Substitutions in a minibinder against an archaeal DUF115 domain-containing protein

The target is a DUF115 domain-containing protein from an archaeon.

Target sequence: MSWNVPKIWNKETTCYVIGGGPSIKDTDLSVLKHQHVIAVNNAYQLTPWADFMFFMDREWIHYHAEQLRKFHGVIVTILVEYHKYSKGLRGIKQLKRGPRDGFSIDNRKVNHGGNSGFCAINLANLLGAGRIILVGFDMRVVNGQHNYHSGHTREIADDIYENEYVKPFSTLIKPAEEKGIEILNATPNSALKCFEFIEIGDTL

Starting minibinder: MSEDDEDEEEEEKELIEQAKRLIKSLRKFAKDPELDKAISQLQAYIALYNSGDYIDPDSLKVLLKESKEFLDYLEKR

Here is the predicted structure of the unmutated complex.
Amino acid sequence: MSWNVPKIWNKETTCYVIGGGPSIKDTDLSVLKHQHVIAVNNAYQLTPWADFMFFMDREWIHYHAEQLRKFHGVIVTILVEYHKYSKGLRGIKQLKRGPRDGFSIDNRKVNHGGNSGFCAINLANLLGAGRIILVGFDMRVVNGQHNYHSGHTREIADDIYENEYVKPFSTLIKPAEEKGIEILNATPNSALKCFEFIEIGDTL
Amino acid sequence: MSEDDEDEEEEEKELIEQAKRLIKSLRKFAKDPELDKAISQLQAYIALYNSGDYIDPDSLKVLLKESKEFLDYLEKR
């Protein structure tokens, strides 16, 4: 049975959604220790005090299940058969996979955007946050494997990255305005440009 | 229902009652982000309990310990 996300936050709540982009290695995440936080994928390792974490990949949960036993926040996924890969980790909350774009209107599902970061923004909305701050959403082609001097693979990777991972985020803009939800990007040098940029310190 | 299930159910109920009492006590203090986060985390577990969802008792115990330590700090301040 899918989890029914409770509305535990409100319009005045700021939620920080922490992605796993490379910039988080140089970000002092400890300033968020007392804030409402959803950690995406590997970001939970840097934010053990996060309220929630989100994953969606079967291989990911297979490798992280043992360490996640030490994570005391709520673990959330849309992975249908997560129990086959989670090595008996209990307490994982499963949501239904909604449409690709926009915000879900059903507390039992998230719209997925094709990536866990988009799912986590959807989760923040279901929880009731009025302001959502993105950290670690670099959304760039990874250095070394995808840099321009690697030739043709960079252009293909950039197009795939833009169309599959970056473009869906723009579908949140109009629904966020209609709901009165503010979404801001606190990621330095982020390729995710559809949200207003802000310095993390100005959000505190 | 086995005896192990009944013991887990009783422990869970006791931990949730502790969470409810902590929230009541914490609400006596002026709001700030740390207090709001502590209350919100306890409320998430209470919501899970009310919906019949599984609660990891070790995780709830950690949260309760941290919240109680925070309450003690606030009371001494």
């Amino acid at each position: 049975m899918s989890w029914n996300v409770p509305k535990i936050w409100n319009k005045e709540t700021t939620c920080y959604v922490i992605g796993g982009g490379p910039s988080i290695k140089d970000t002092d995440l400890s300033v968020l220790k007392h804030q409402h936080v959803i950690a995406v994928n590997n970001a939970y390792q840097l934010t053990p005090w996060a309220d929630f974490m989100f994953f969606m990949d079967r291989e990911w949960i297979h490798y992280h299940a043992e360490q996640l036993r030490k994570f005391h926040g709520v673990i959330v996924t849309i992975l249908v058969e997560y129990h086959k890969y989670s090595k008996g980790l209990r307490g994982i909350k499963q949501l239904k996979r909604g449409p690709r774009d926009g915000f879900s209107i059903d507390n039992r599902k998230v719209n997925h955007g094709g990536n866990s970061g988009f799912c986590a923004i959807n989760l923040a909305n279901l929880l009731g946050a009025g302001r959502i701050i993105l950290v670690g959403f670099d959304m760039r082609v990874v250095n070394g494997q995808h840099n321009y001097h690697s030739g043709h693979t960079r252009e293909i990777a950039d197009d795939i990255y833009e169309n599959e991972y970056v473009k869906p985020f723009s579908t949140l803009i109009k629904p966020a305005e209609e709901k009165g939800i503010e979404i801001l990007n606190a990621t330095p040098n982020s390729a995710l440009k559809c949200f207003e940029f802000i310095e993390i310190g100005d959000t505190l | 229902m086995s005896e192990d299930d009944e013991d887990e159910e009783e422990e869970e109920k006791e931990l949730i009652e502790q969470a409810k009492r902590l929230i009541k006590s914490l609400r006596k203090f002026a709001k700030d982000p740390e207090l709001d986060k502590a209350i919100s985390q306890l409320q998430a577990y209470i919501a899970l309990y009310n919906s019949g969802d599984y609660i990891d008792p070790d995780s709830l115990k950690v949260l309760l310990k941290e919240s109680k330590e925070f309450l003690d700090y606030l009371e001494k301040r």

All structures and binding changes described here are computational predictions, not experimental observations.

The predicted affinity conferred by Glu3Pro roughly equals that of the starting design. Binder position 3, in the first helix, has no stable contact with the target as either residue. A hydrogen bond from binder Ser40 to target Trp9 disappears at no apparent cost. The starting design is kept.

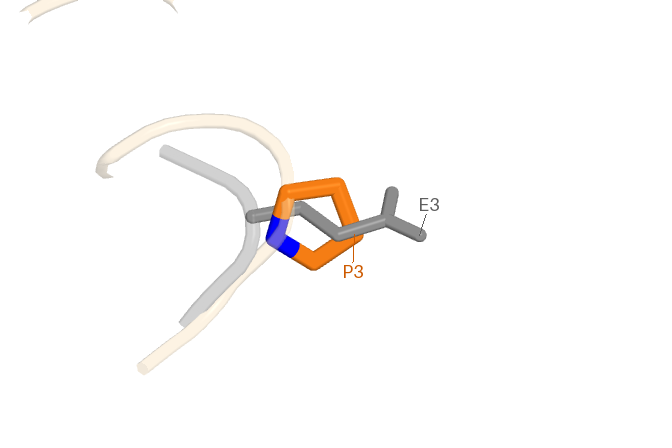
Glu3Pro, with no target residue near enough to draw; close-ups show the old side chain in gray, the new one in orange and target residues in blue. Only one of the repeated predictions is pictured each time, with dashes for its possible hydrogen bonds; a bond that most other predictions lack is treated as absent in the text.

Judged against the starting design, Asp36Asn + Leu48Arg + Tyr54Pro confers greatly diminished predicted binding, and the mutant cannot be placed reliably on the target. In the second helix, Asp36 only grazes target His36, whereas Leu48 packs against target Trp3 and Lys93. Tyr54, in the following loop, lies against target Arg90 and Gly91 and hydrogen-bonds through its backbone to Lys93. Arginine brings positive charge near that lysine, and proline removes an aromatic ring and restricts the backbone. Either could be responsible.

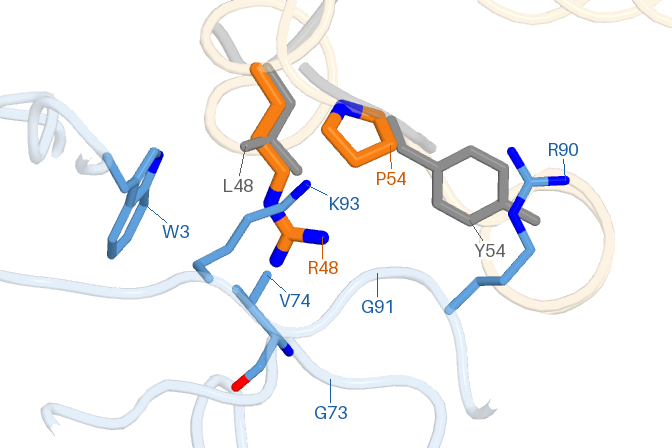
Leu48Arg and Tyr54Pro, laid onto the earlier pose, near target Trp3, Val74, Arg90, Gly91 and Lys93.

In the Ser40Asn + Ala47Val + Val62Ile mutant, modelled recognition of the target is far poorer, with no dependable binding mode. In the starting design, Ser40 bonds to target Trp9, Ala47 rests on target Pro6, and Val62, in the third helix, contacts target His72. Each substitution adds bulk, so crowding is possible, but it cannot be assigned to any one position.

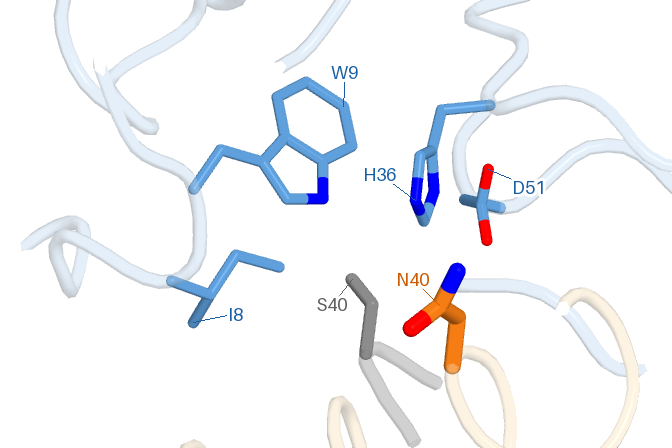
Ser40Asn beside target Ile8, Trp9, His36 and Asp51.

The computed affinity conferred by Glu34Ala + Lys37Met + Leu48Phe trails that of the starting design by a wide margin, and the complex is poorly defined. Alanine shortens the side chain that lay against target His34, while phenylalanine enlarges the one facing target Trp3 and Lys93. Binder Lys37, in the second helix, had packed against target Lys33 and His34, hydrogen-bonded to the backbone of Gln35 and Trp49, and formed a salt bridge with Asp51. Methionine cannot reproduce these polar interactions, making it a plausible but unisolated cause.

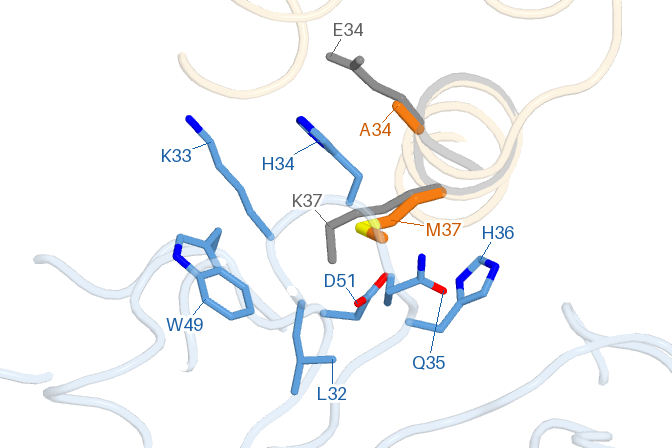
Lys37Met and Glu34Ala, laid onto the earlier pose, near target Lys33, His34, Gln35, Trp49 and Asp51.

Compared with the starting design, Ser59Thr confers much weaker predicted binding and leaves the binder's placement uncertain. Ser59, in the third helix, both touches and hydrogen-bonds to target His72. Threonine keeps the hydroxyl but adds a methyl group on the β-carbon. This branch close to the backbone may disturb the helix or the approach to the histidine.

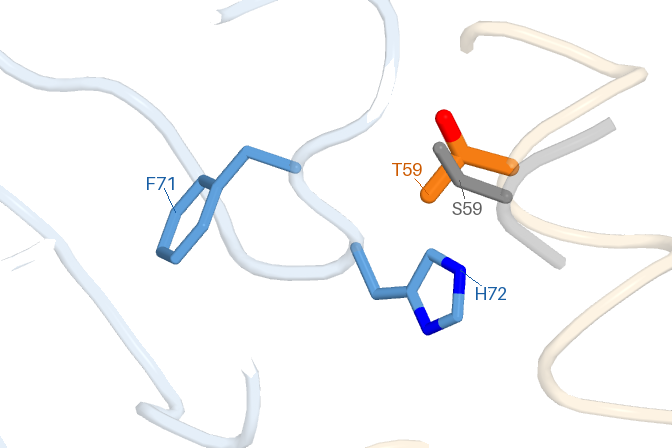
Ser59Thr beside target Phe71 and His72.

In the Pro33Ser mutant, predicted recognition of the target is better. Pro33, in the second helix, only brushes target His34 and Gln35. Serine offers hydrogen-bond donors that proline lacks and bonds to Gln35, which probably accounts for the gain. Binder Ser40 also switches its hydrogen bond from target Trp9 to His36. This mutant becomes the best design so far.

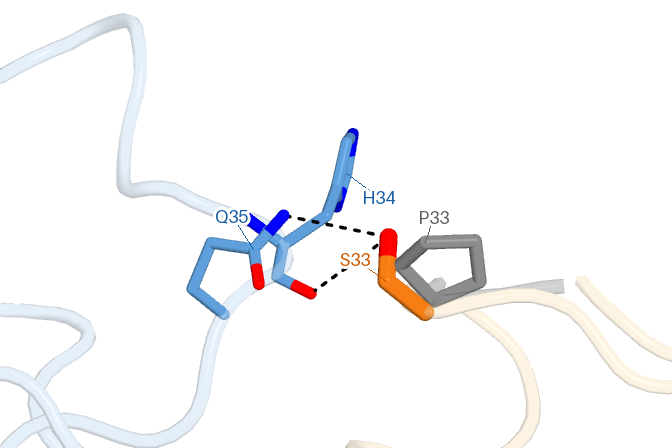
Pro33Ser beside target His34 and Gln35.

The expected affinity conferred by Lys37Met alone falls far below that of the best design so far, and no credible complex emerges. Methionine resembles lysine in length and could offer similar packing along target residues 33 to 35. It has no ammonium group, however, to pair with target Asp51 or to donate to the backbone of Gln35 and Trp49. Packing alone appears insufficient here, and this substitution could by itself explain the loss in the earlier triple mutant that contained it.

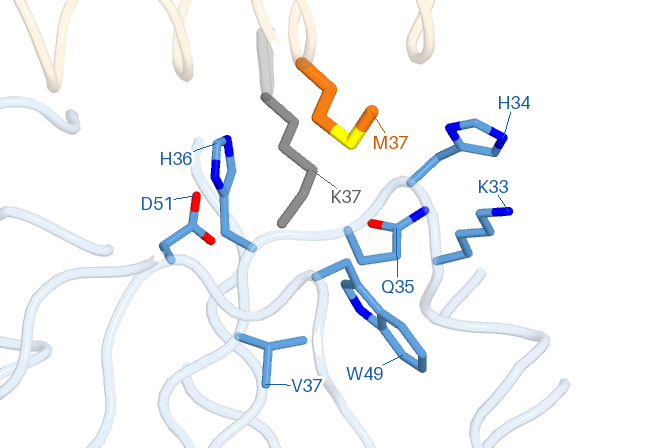
Lys37Met among target Lys33, His34, Gln35, Trp49 and Asp51.

Judged against the best design so far, Val62Phe confers improved binding in the model. Both side chains pack against target His72, so the gain involves no new partner. A flat aromatic ring may cover the imidazole more fully than valine does, and it also removes a β-branched residue from the third helix. Phe62 is carried forward with Ser33.

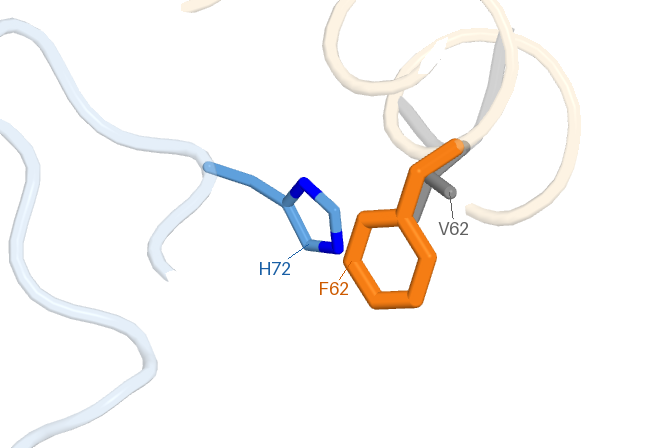
Val62Phe beside target His72.

In the Lys37Pro mutant, computed recognition is far poorer than in the best design so far. Proline packs against target Lys33, His34 and Trp49, but the salt bridge and hydrogen bonds of the lysine are gone, and proline may also distort the helix. Binder Ser33 loses its bond to target Gln35, and binder Glu34 leaves His34. New contacts from binder Ala47 to target Ile8 and from binder Asp53 to target Trp3 evidently do not compensate.

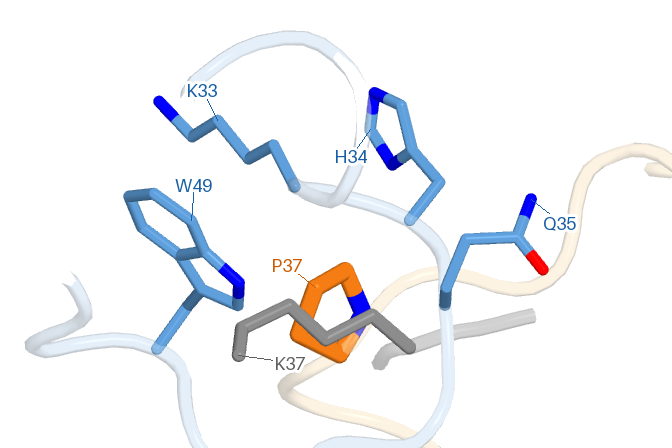
Lys37Pro near target Lys33, His34, Gln35 and Trp49, with the old binder laid onto the new pose.

The predicted affinity conferred by Ala47Ser is about equal to that of the best design so far. Serine rests against target Pro6 as alanine does, and its hydroxyl finds no hydrogen-bond partner on the target. Either small side chain seems to suit this contact. Alanine is retained.

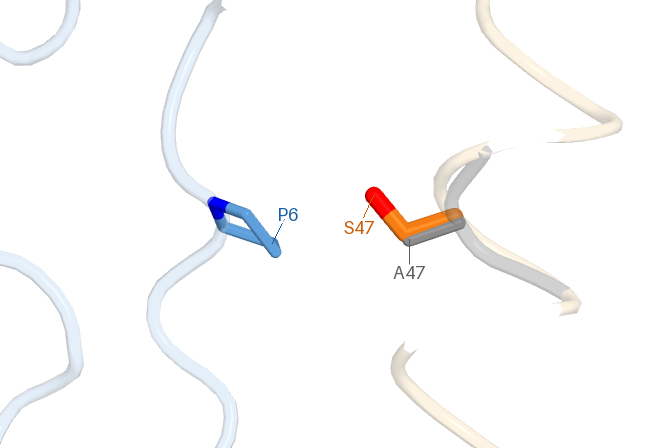
Ala47Ser beside target Pro6.

Relative to the best design so far, Ser59Asn confers essentially no change in modelled binding. Asparagine preserves both the packing and the hydrogen bond with target His72. Since it is larger than serine, the earlier loss with threonine more likely reflects β-branching than size. The substitution is not adopted here.

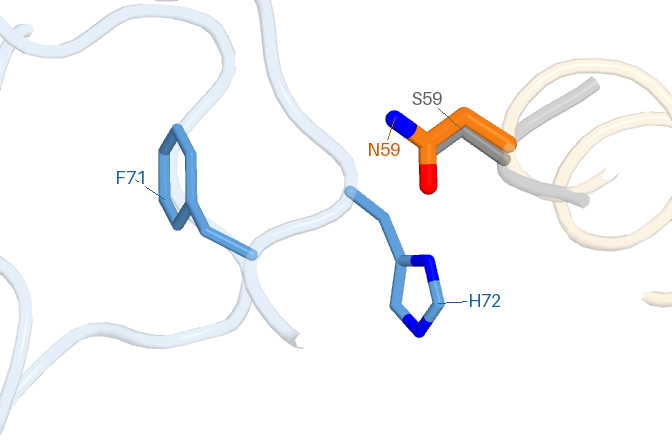
Ser59Asn beside target Phe71 and His72.

In the Gln43His + Ala47Gly + Ser59Asn mutant, predicted recognition is much poorer, and the binder has no well-defined position. Asn59 is tolerated alone, which points toward the two substitutions in the second helix. Gln43 makes only marginal contact with target Ile8, and histidine puts a rigid ring in its place. Glycine removes the methyl group that meets target Pro6 and tends to destabilize helices. Their effects cannot be separated.

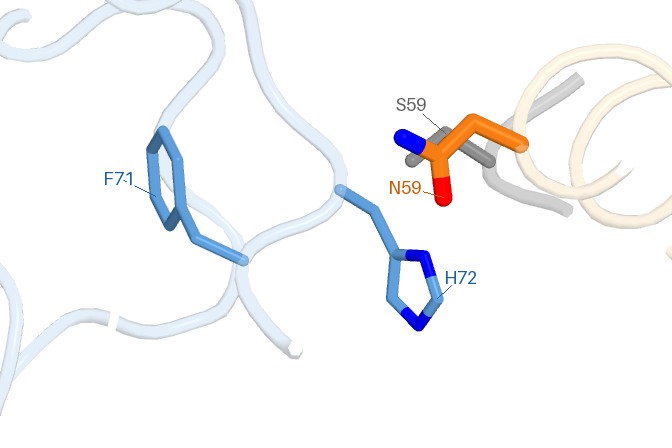
Ser59Asn, one of this mutant's substitutions, beside target Phe71 and His72.

The computed affinity conferred by Tyr54Ile lies far below that of the best design so far. The backbone of this loop residue still hydrogen-bonds to target Lys93, but the packing against target Arg90 and Gly91 is lost. The tyrosine side chain thus appears to matter in its own right, perhaps because a broad ring can lie along an arginine and the exposed backbone of a glycine in a way that isoleucine cannot.

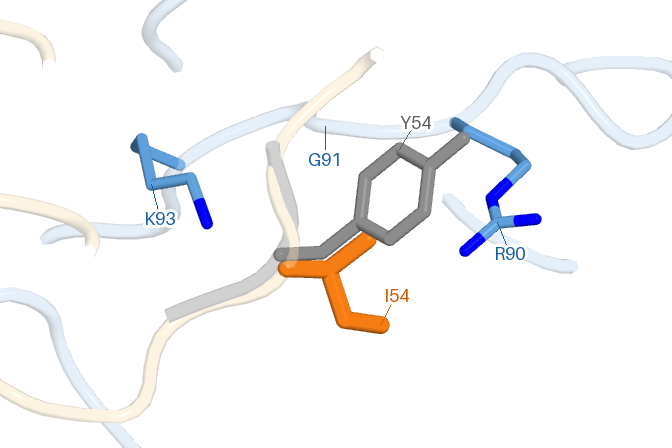
Tyr54Ile beside target Arg90, Gly91 and Lys93.

Judged against the best design so far, Asp36Glu confers about the same predicted binding. The longer side chain keeps its negative charge and still makes only glancing contact with target His36, consistent with a position at the edge of the interface. Aspartate stays.

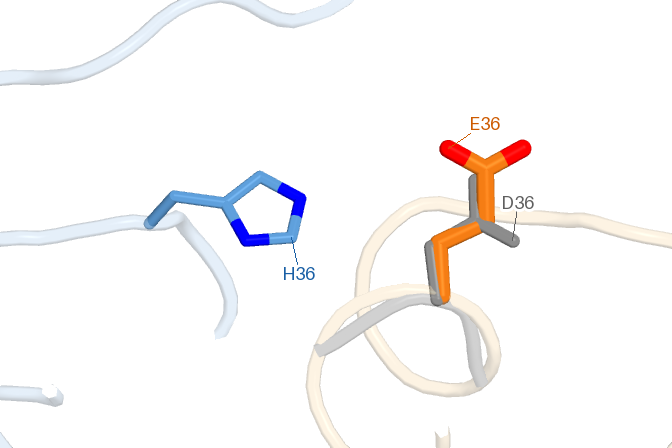
Asp36Glu beside target His36.

In the Glu34Lys + Asp36Pro + Phe62Leu mutant, expected recognition is far poorer, and the model settles on no trustworthy complex. Lysine reverses the charge of the residue lying against target His34, proline enters the second helix immediately before binder Lys37, and leucine removes the aromatic ring facing target His72. Any of these could contribute, and none is tested alone.

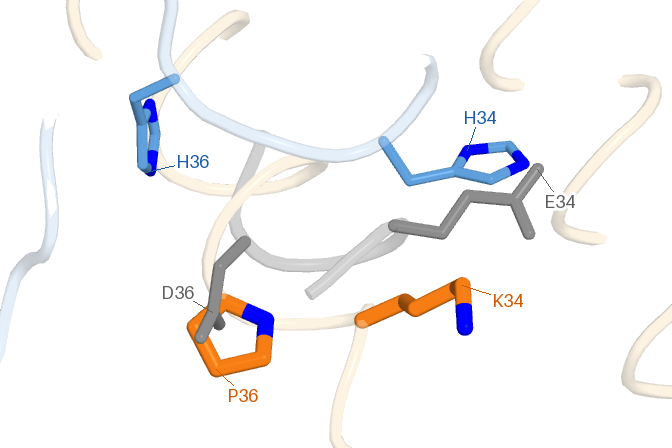
Glu34Lys and Asp36Pro near target His34 and His36.

The predicted affinity conferred by Lys37Asn trails far behind that of the best design so far, with no reliable placement of the binder. Asparagine can donate hydrogen bonds, but it is neutral and probably too short to reach target Asp51 and the backbone of Gln35 and Trp49. Together with the methionine and proline mutants, this suggests that the position needs both length and a positively charged tip.

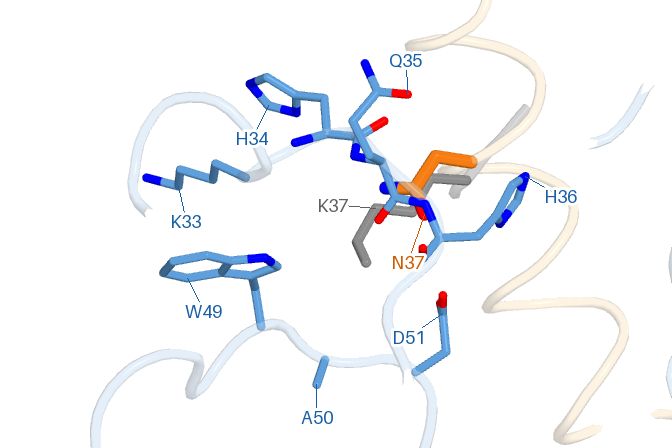
Lys37Asn among target His34, Gln35, Trp49, Ala50 and Asp51.

Set against the best design so far, Leu48Lys confers sharply diminished modelled binding, and the binding mode becomes uncertain. Leucine presents a nonpolar surface to target Trp3 and Lys93. Lysine would bring a charge into this contact, close to the like charge of Lys93. The same reasoning could apply to the earlier mutant containing Leu48Arg.

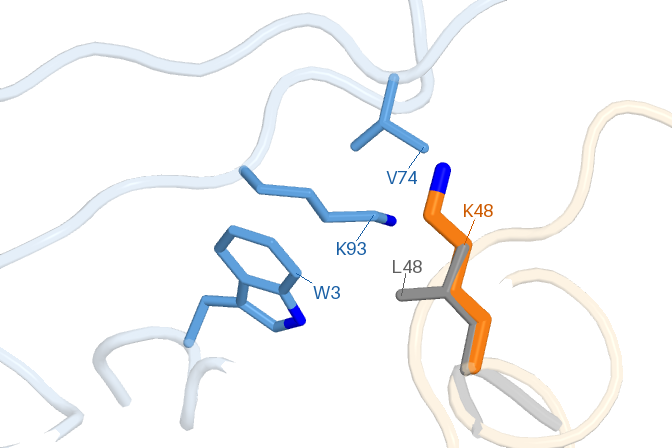
Leu48Lys, laid onto the earlier pose, near target Trp3, Val74 and Lys93.

In the Ala47Ser + Leu48Phe + Ser59Asn mutant, predicted recognition is better than in the best design so far. Phe48 keeps the contacts with target Trp3 and Lys93 and also reaches Val74, which lies, like Lys93, in a strand. Ser47 stays on target Pro6, and Asn59 keeps its bond to His72. Elsewhere, binder Lys37 packs against target Asp51 instead of Lys33, binder Ser40 gains contact with Ile8, and binder Tyr45 loses a hydrogen bond to the backbone of His72. Because Ser47 and Asn59 each change little alone, the larger nonpolar surface of Phe48 is the likeliest source of the gain, although it is not isolated. Its earlier poor showing came alongside Lys37Met, which is damaging by itself. All three substitutions are kept.

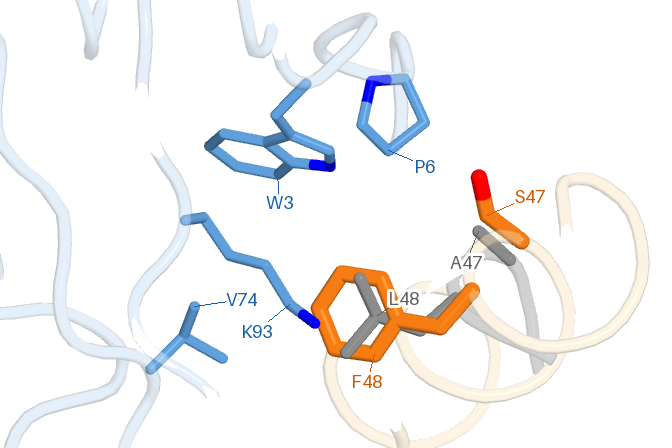
Leu48Phe and Ala47Ser near target Trp3, Pro6, Val74 and Lys93.

The best design overall carries Pro33Ser + Ala47Ser + Leu48Phe + Ser59Asn + Val62Phe. It is predicted to bind far better than the starting design, and its interface is modelled with confidence. In this complex, binder Ser33 bonds to the backbone of target His34 as well as to Gln35, and binder Ser40 again bonds to target Trp9.

Final minibinder: MSEDDEDEEEEEKELIEQAKRLIKSLRKFAKDSELDKAISQLQAYISFYNSGDYIDPDNLKFLLKESKEFLDYLEKR

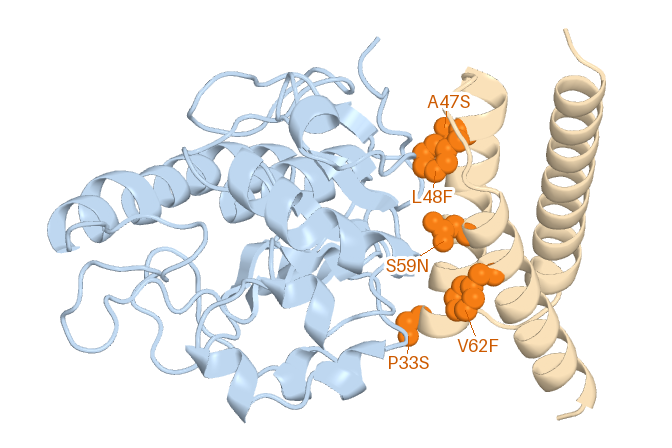
The final complex, with the target in pale blue, the binder in pale orange and side chains that differ from the start as orange spheres.

On this loop-rich target surface, the predictions favor a binder anchored by Lys37, whose long, positively charged side chain reaches target Asp51 and the backbone of Gln35 and Trp49. They favor a small hydrogen-bonding residue at binder position 33, facing target Gln35, and alanine or serine at position 47, against target Pro6. Position 48 appears to need a large nonpolar side chain for target Trp3, Val74 and Lys93, and position 54 a ring such as tyrosine for target Arg90 and Gly91. Target His72 is best met by serine or asparagine at position 59 and phenylalanine at position 62. Binder position 3 seems to matter little, and position 36 accepts either acidic residue. The predictions argue against neutral replacements for Lys37, positive charge at position 48, and β-branched side chains at positions 54 and 59.